An exposed strand edge poses a mixed chemical problem: its backbone needs hydrogen-bond partners, while the side chains around it range from greasy to acidic. The target here, phenylacetic acid degradation protein, presents such an edge beside the end of a helix.

Target sequence: MNSMAETLGYDIVEVSNGRAAISAEPTAAHLNPAGTVHGGLSATLLDSCMGLAVHSTLDKGFGQTTLEFKISLVRAVTPETGLVRAEGSVIFRGRRVSTAEGRLTDTEGRILAHGTTTCLIFEY

Starting minibinder, 91 residues: HPPERLELRGRSASGREFTFEVERLADDPDAPTPNYVARQRNPGNAFDPEDVFIRLMDLGREYLDPEADDRERLRAEIDAVFDEALAAADR

Folding the sequences together gives this model.
């Protein structure tokens, strides 16, 4: 079964205490027609790490789903960028709603993108 | 004495190495609940790391819960998920 992680080639690195880290190495397969990495890769990494950060706060029997998220792309990503790391952090964790923020960085710690999300928490 | 750590290590048939670990941290009234950390190393992208990671993390958290009722069953389920992931890594 294919997933977005398998399709785009990213991995989960760590999840704990309202935090999550995801990594990927951009390749030619991620390019838009203009020759830079498609912003959709960055959006997916941030959406996933922020959602996982929220998930890490859930008790057994609860799920979460994204209601909305926003990202800002602030530095071009190319295959020469190398490994990128998305780190998500819960901002607010309520009973029914949680928010989180995320940052995407290169190996030198430079900010490539950042974002926020709002997730609904529900009981199964 | 309830366990505080679970560590899984394995190799797929083609020799790809995968590790997963989860540790229950000390209770912290200011931390989100549950208080734990999960990590994986050398993850491939030949299987769904989100689905597998989340399944192992959720089961691992339950296994490490000091109040867990049936750790033997939980461990068997964890091992089955991990073994399925190792088998899928060679697709």
């Amino acid at each position: 079964m294919n997933s977005m992680a398998e399709t785009l080639g990213y991995d989960i690195v760590e999840v704990s205490n309202g935090r999550a880290a995801i990594s990927a190495e951009p390749t030619a397969a991620h390019l838009n027609p203009a020759g830079t990495v498609h912003g959709g890769l960055s959006a997916t990494l941030l959406d996933s790490c922020m959602g996982l950060a929220v998930h890490s706060t859930l008790d057994k029997g609860f799920g979460q789903t994204t209601l909305e998220f926003k990202i800002s792309l602030v530095r071009a990503v190319t295959p020469e960028t190398g490994l990128v790391r998305a780190e998500g952090s819960v901002i607010f964790r309520g009973r029914r709603v949680s928010t989180a923020e995320g940052r995407l960085t290169d190996t030198e710690g430079r900010i490539l993108a950042h974002g926020t999300t709002t997730c609904l928490i529900f009981e199964y | 004495h309830p366990p505080e750590r679970l560590e899984l290590r394995g190799r797929s048939a083609s020799g790809r190495e995968f590790t997963f670990e989860v540790e229950r941290l000390a209770d912290d009234p200011d931390a989100p609940t549950p208080n734990y950390v999960a990590r994986q190393r050398n993850p491939g992208n030949a299987f769904d790391p989100e689905d597998v990671f989340i399944r192992l993390m959720d089961l691992g958290r339950e296994y490490l819960d000091p109040e867990a009722d049936d750790r033997e069953r939980l461990r068997a389920e964890i091992d089955a998920v991990f073994d399925e992931a190792l088998a899928a890594a060679d697709r």

All structures are computational predictions, and all outcomes are calculated from their interfaces rather than measured. Residues belong to the binder unless marked as the target's.

## Trial 1: Tyr36Leu/Phe53Asp/Arg61Ala/Arg91Glu

Tyr36 grazes the target strand, Phe53 rests on target Ile12 and Val15, Arg61 hydrogen-bonds to the backbone of target Leu58, and Arg91 pairs with target Glu6. With these substitutions, binding is expected to fall sharply relative to the starting design. The variant cannot be placed reliably. A carboxylate facing hydrophobic side chains is one plausible cause.

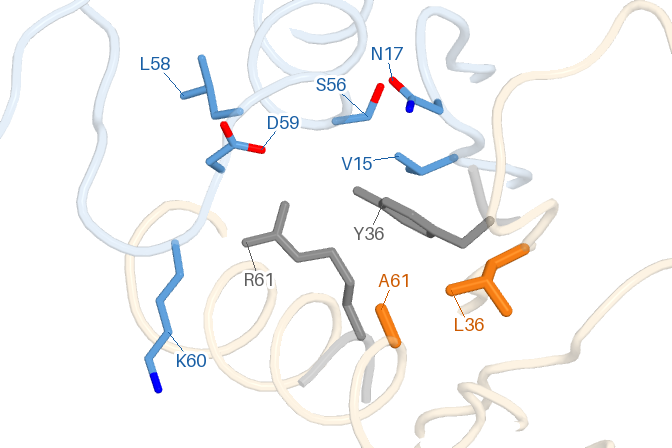
Tyr36Leu and Arg61Ala near target Val15, Asn17 and Leu58, with old side chains gray, new ones orange and target residues blue. Here and below, any dashes link polar atoms that lie close in one sampled model; a bond that most other predictions lack is treated as absent in the text.

## Trial 2: Ile54Val/Met57Gln/Glu62Asp/Arg91Gln

Ile54 and Met57 together cover target Val15, Leu52 and His55, while Glu62 and Arg91 form salt bridges with target Lys60 and Glu6, respectively. The binder is now predicted to bind less readily. No dependable pose emerges, but smaller or more polar side chains may cover the hydrophobic patch poorly.

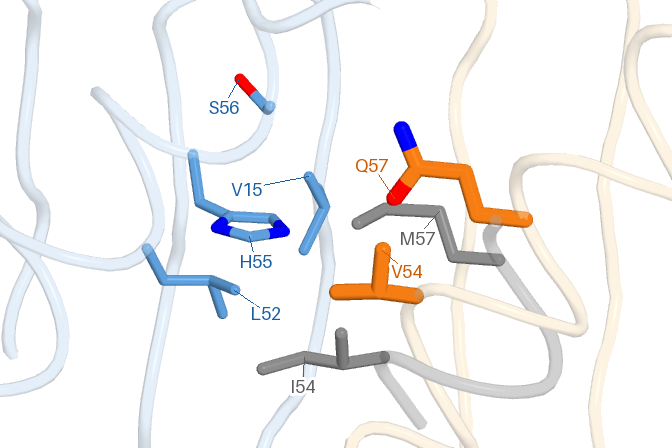
Met57Gln and Ile54Val with target Val15, Leu52 and His55.

## Trial 3: Arg61Lys

Arg61, in the first helix, bonds to the backbone of target Leu58. Between the running best and the variant, neither is clearly the better predicted binder. Lysine bonds to the backbone of target Ser56 instead, apparently an even trade.

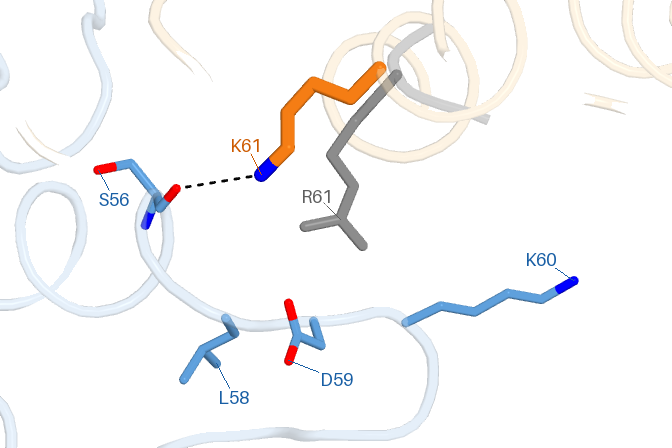
Arg61Lys with target Ser56 and Leu58.

## Trial 4: Tyr36Phe

Tyr36, on the third strand, only brushes target Val15, Ser16 and Asn17. For this variant, predicted binding strength grows, and it becomes the running best. Phe36 settles against all three and target Ser56, adding a backbone hydrogen bond with target Asn17. Losing the hydroxyl probably lets the ring sit closer.

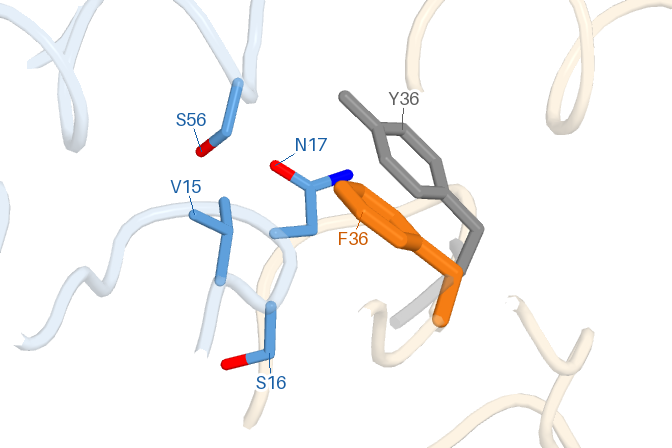
Tyr36Phe with target Val15, Ser16, Asn17 and Ser56.

## Trial 5: Phe36Glu/Asp58Leu

Phe36 lies between the target's strand and helix, and Asp58 hydrogen-bonds to target His55. The variant gives a large loss in predicted affinity. Its pose is uncertain; charging the ring's site and removing a hydrogen-bonding group could both contribute.

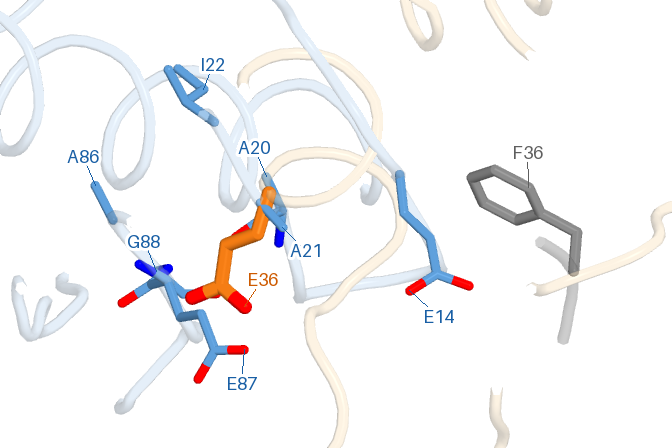
Phe36Glu, with the variant laid onto the earlier pose, near target Glu14, Ala20 and Ile22.

## Trial 6: Arg39Ile

Arg39, on the third strand, forms a salt bridge with target Glu14. Once it is replaced, binding is expected to decrease relative to the running best. Isoleucine still touches the glutamate, which suggests that the charge pairing is what matters.

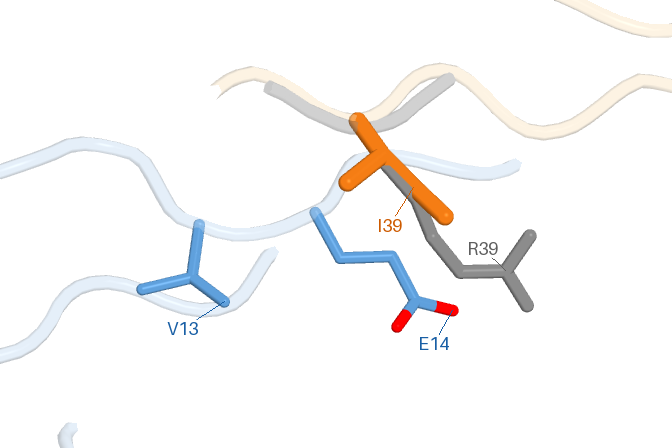
Arg39Ile with target Val13 and Glu14.

## Trial 7: Ala31Leu/Phe47His

Neither original loop residue has a lasting target contact. The binder is now predicted to bind much more readily, and both substitutions are carried forward. Leu31 leans on target Asn17, while His47 skims target Glu6. Nearby, Pro32 shifts to target Arg93, and Thr33 gains hydrogen bonds to target Asn17 and Thr57. A better-seated loop may explain the gain, though neither substitution is tested alone.

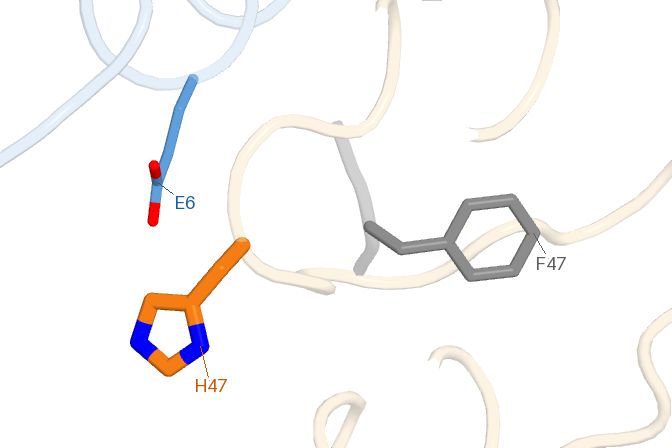
Phe47His near target Glu6, with the old binder laid onto the new pose.

## Trial 8: Pro43Tyr/Asp58Tyr

Loop residue Pro43 touches target Asp11, and helix residue Asp58 bonds to target His55. Of the two designs, the running best is by far the better predicted binder. Tyr58 adds a bond to that histidine's backbone, but Tyr43 makes little contact, and Thr33 and Phe36 lose target Thr57 and Ser56, respectively. The added bulk may shift the binder.

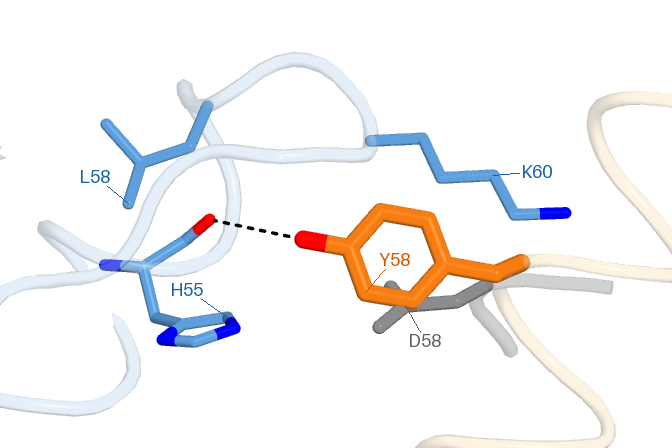
Asp58Tyr with target His55, Leu58 and Lys60.

## Trial 9: Thr33Gly

Thr33 hydrogen-bonds to target Asn17 and the backbone of target Thr57. Modelled binding strength persists, and the running best is unchanged. Glycine loses these bonds, while Pro32 regains target Asn17 and Asp48 bonds to target Ser3, perhaps compensating.

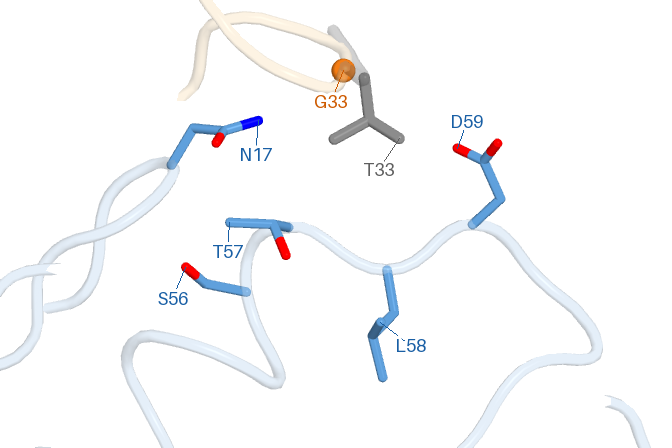
Thr33Gly with target Asn17, Thr57 and Asp59.

## Trial 10: Ala46His/Asp48His

In the loop before the first helix, Ala46 grazes target Glu6 and Asp48 contacts target Ser3. The result is a loss in predicted affinity. Both histidines only skim target Asp11, and Pro43 loses its contact there, so the rings may unsettle the loop.

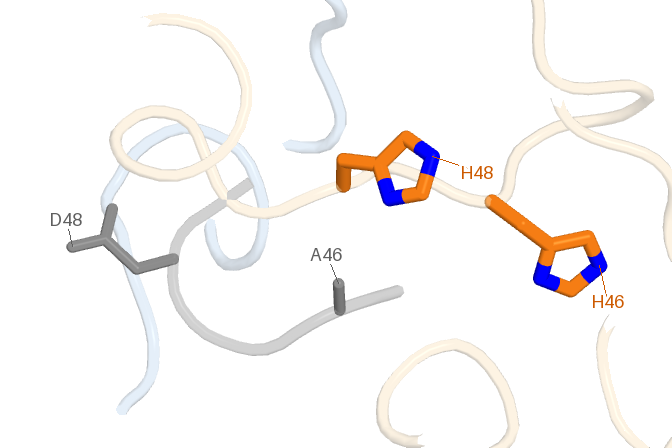
Ala46His and Asp48His, with the old binder laid onto the new pose and no target residue close enough to draw.

## Trial 11: Gln40Phe/Pro49Val

Gln40 hydrogen-bonds to the backbone of target Ile12 and Val13, and Pro49 meets target Glu6. With both replaced, binding is expected to weaken. Phe40 keeps neither bond and Val49 has no lasting contact, suggesting that this end of the strand pairing loosens.

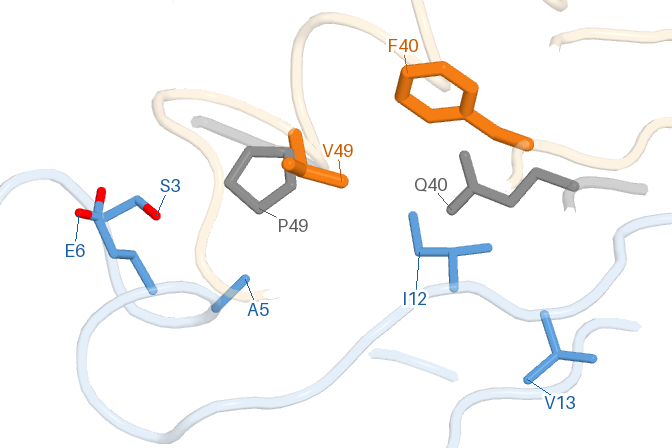
Gln40Phe and Pro49Val with target Glu6, Ile12 and Val13.

## Trial 12: Ala38Gln/Arg61His

Ala38 pairs backbone to backbone with target Val15, while Arg61 now only brushes target Ser56 and Leu58. This binder is predicted to bind far less readily. No trustworthy pose is available to explain why, though glutamine may crowd the paired strands.

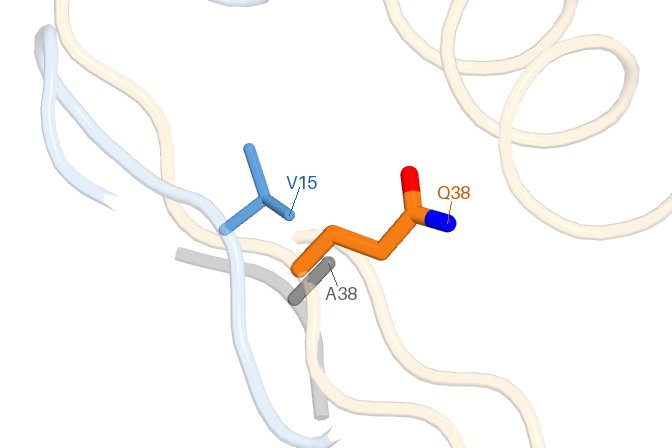
Ala38Gln with target Val15.

## Trial 13: Leu31Tyr/Arg39Tyr

Leu31 rests on target Asn17, and Arg39 pairs with target Glu14. The better predicted binder is the running best, by a wide margin. Tyr31 additionally reaches target Gly18, Thr57 and Arg93, but Pro32 loses that arginine and Tyr39 cannot form the salt bridge. As in trial 6, the missing charge probably contributes.

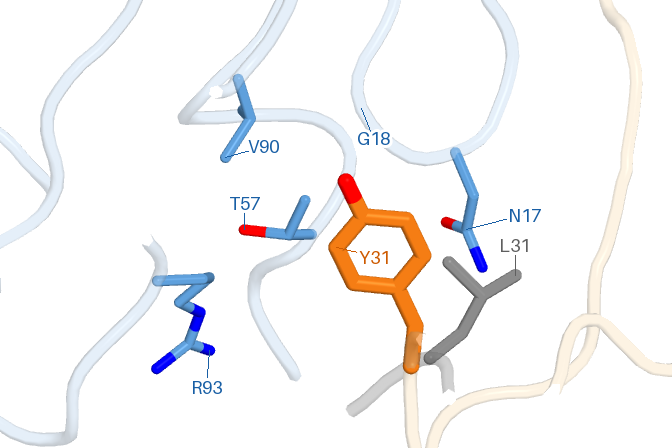
Leu31Tyr with target Asn17, Gly18, Thr57 and Arg93.

## Trial 14: Pro32Thr/Thr33Gly/Asp48Ile/Arg73Ala

Pro32 touches target Arg93, Thr33 bonds to target Asn17 and Thr57, and Asp48 meets target Ser3. Arg73, in the second helix, has no stable target contact. Computed binding strength grows, and all four substitutions enter the running best.

Thr32 gains a backbone hydrogen bond to target Asn17, Gly33 and Ile48 make only faint contacts, and His47 now bonds to target Asp11. Replacing proline frees a backbone NH and may let the loop relax. Thr33Gly alone is neutral, so the gain likely needs at least one of the others.

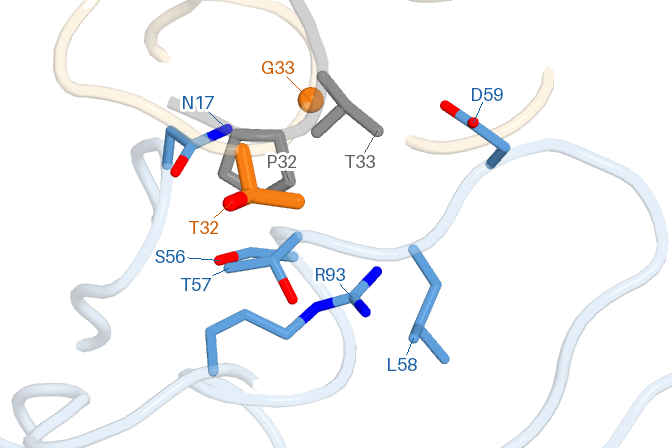
Thr33Gly and Pro32Thr with target Asn17, Thr57 and Arg93.

## Trial 15: Ala38Leu/Phe53Gly

Ala38 pairs with target Val15, and Phe53 covers target Ile12 and Val15 from the first helix. The variant brings a steep loss in predicted affinity. Leu38 keeps the backbone bond and adds packing, but Gly53 hardly reaches the target. Removing the ring probably leaves a cavity, and glycine may also weaken the helix.

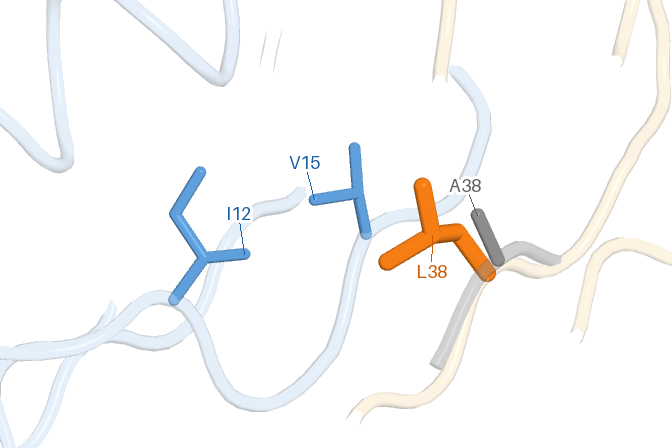
Ala38Leu with target Ile12 and Val15.

## Trial 16: Leu31Val/Val37Ser/His47Ala/Glu50Gly

Leu31 touches target Asn17, Val37 touches target Glu14, His47 bonds to target Asp11, and Glu50 lies against target Ala5 and Ile12. With these changes, binding is expected to decrease greatly. Val31 keeps its contact and Ser37 gains a hydrogen bond to target Glu14, but Ala47 loses its bond and Gly50 most of its packing. Those losses plausibly outweigh one new polar contact.

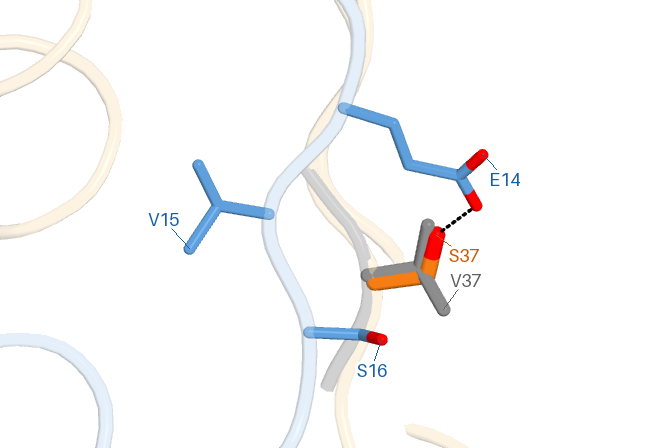
Val37Ser with target Glu14, Val15 and Ser16.

## Trial 17: Phe36Gln/Phe53Trp

Phe36 sits against target Val15, Ser16, Asn17 and Ser56, and Phe53 against target Ile12 and Val15. The binder is now predicted to bind less readily. Trp53 keeps its packing and bonds to the backbone of target Ile12, whereas Gln36 merely grazes the strand. The missing ring at position 36 seems the likelier cause.

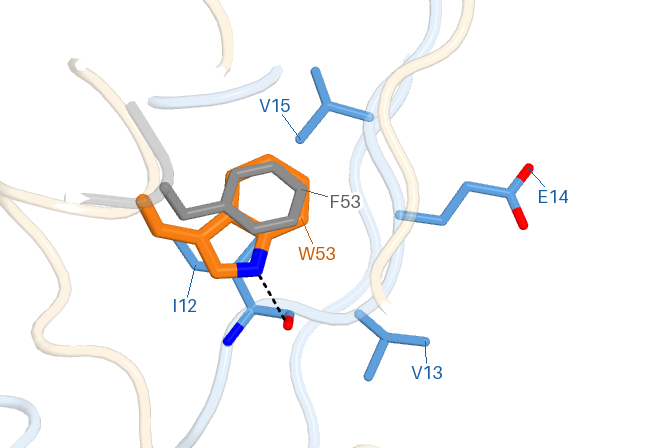
Phe53Trp with target Ile12, Glu14 and Val15.

## Trial 18: Leu31Val/Thr32Leu/Arg61Ile/Phe82Arg

Leu31 and Thr32 engage target Asn17, Arg61 bonds to the backbone of target Ser56, and Phe82 has no lasting target contact. Of the two designs, the running best is predicted to bind better. The loop contacts survive, but Ile61 loses its bond. Arg82 still does not engage the target and might disturb the binder's own fold.

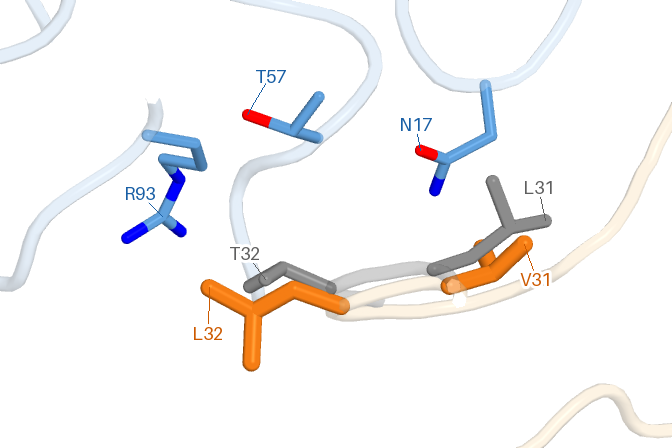
Thr32Leu and Leu31Val with target Asn17, Thr57 and Arg93.

## What the predictions favor

The overall best design comes from trial 14 and carries Ala31Leu/Pro32Thr/Thr33Gly/Tyr36Phe/Phe47His/Asp48Ile/Arg73Ala. Its interface is modelled confidently, and its predicted binding is far better than the starting design's.

Final sequence: HPPERLELRGRSASGREFTFEVERLADDPDLTGPNFVARQRNPGNAHIPEDVFIRLMDLGREYLDPEADDREALRAEIDAVFDEALAAADR

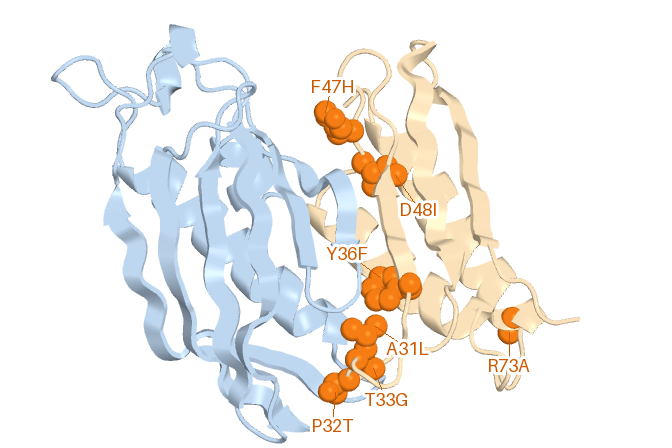
The final complex, with the target pale blue, the binder pale orange and side chains that differ from the start as orange spheres.

The predictions favor a strand that pairs with the target's edge through Ala38 and Gln40. The clearest side-chain preferences are phenylalanine over tyrosine at position 36 and a positive Arg39 opposite target Glu14.

Combined substitutions suggest keeping an aromatic ring at 53 and hydrophobic residues at 54 and 57, over target Ile12, Val15 and Leu52. Around that core, the favored design sets Leu31 and Thr32 against target Asn17, retains the packing of Glu50, and offers polar partners at 47, 58, 61 and 62. The predictions argue against charged or polar replacements for the core rings, glycine at 50 or 53, and added bulk chosen only to make more contacts.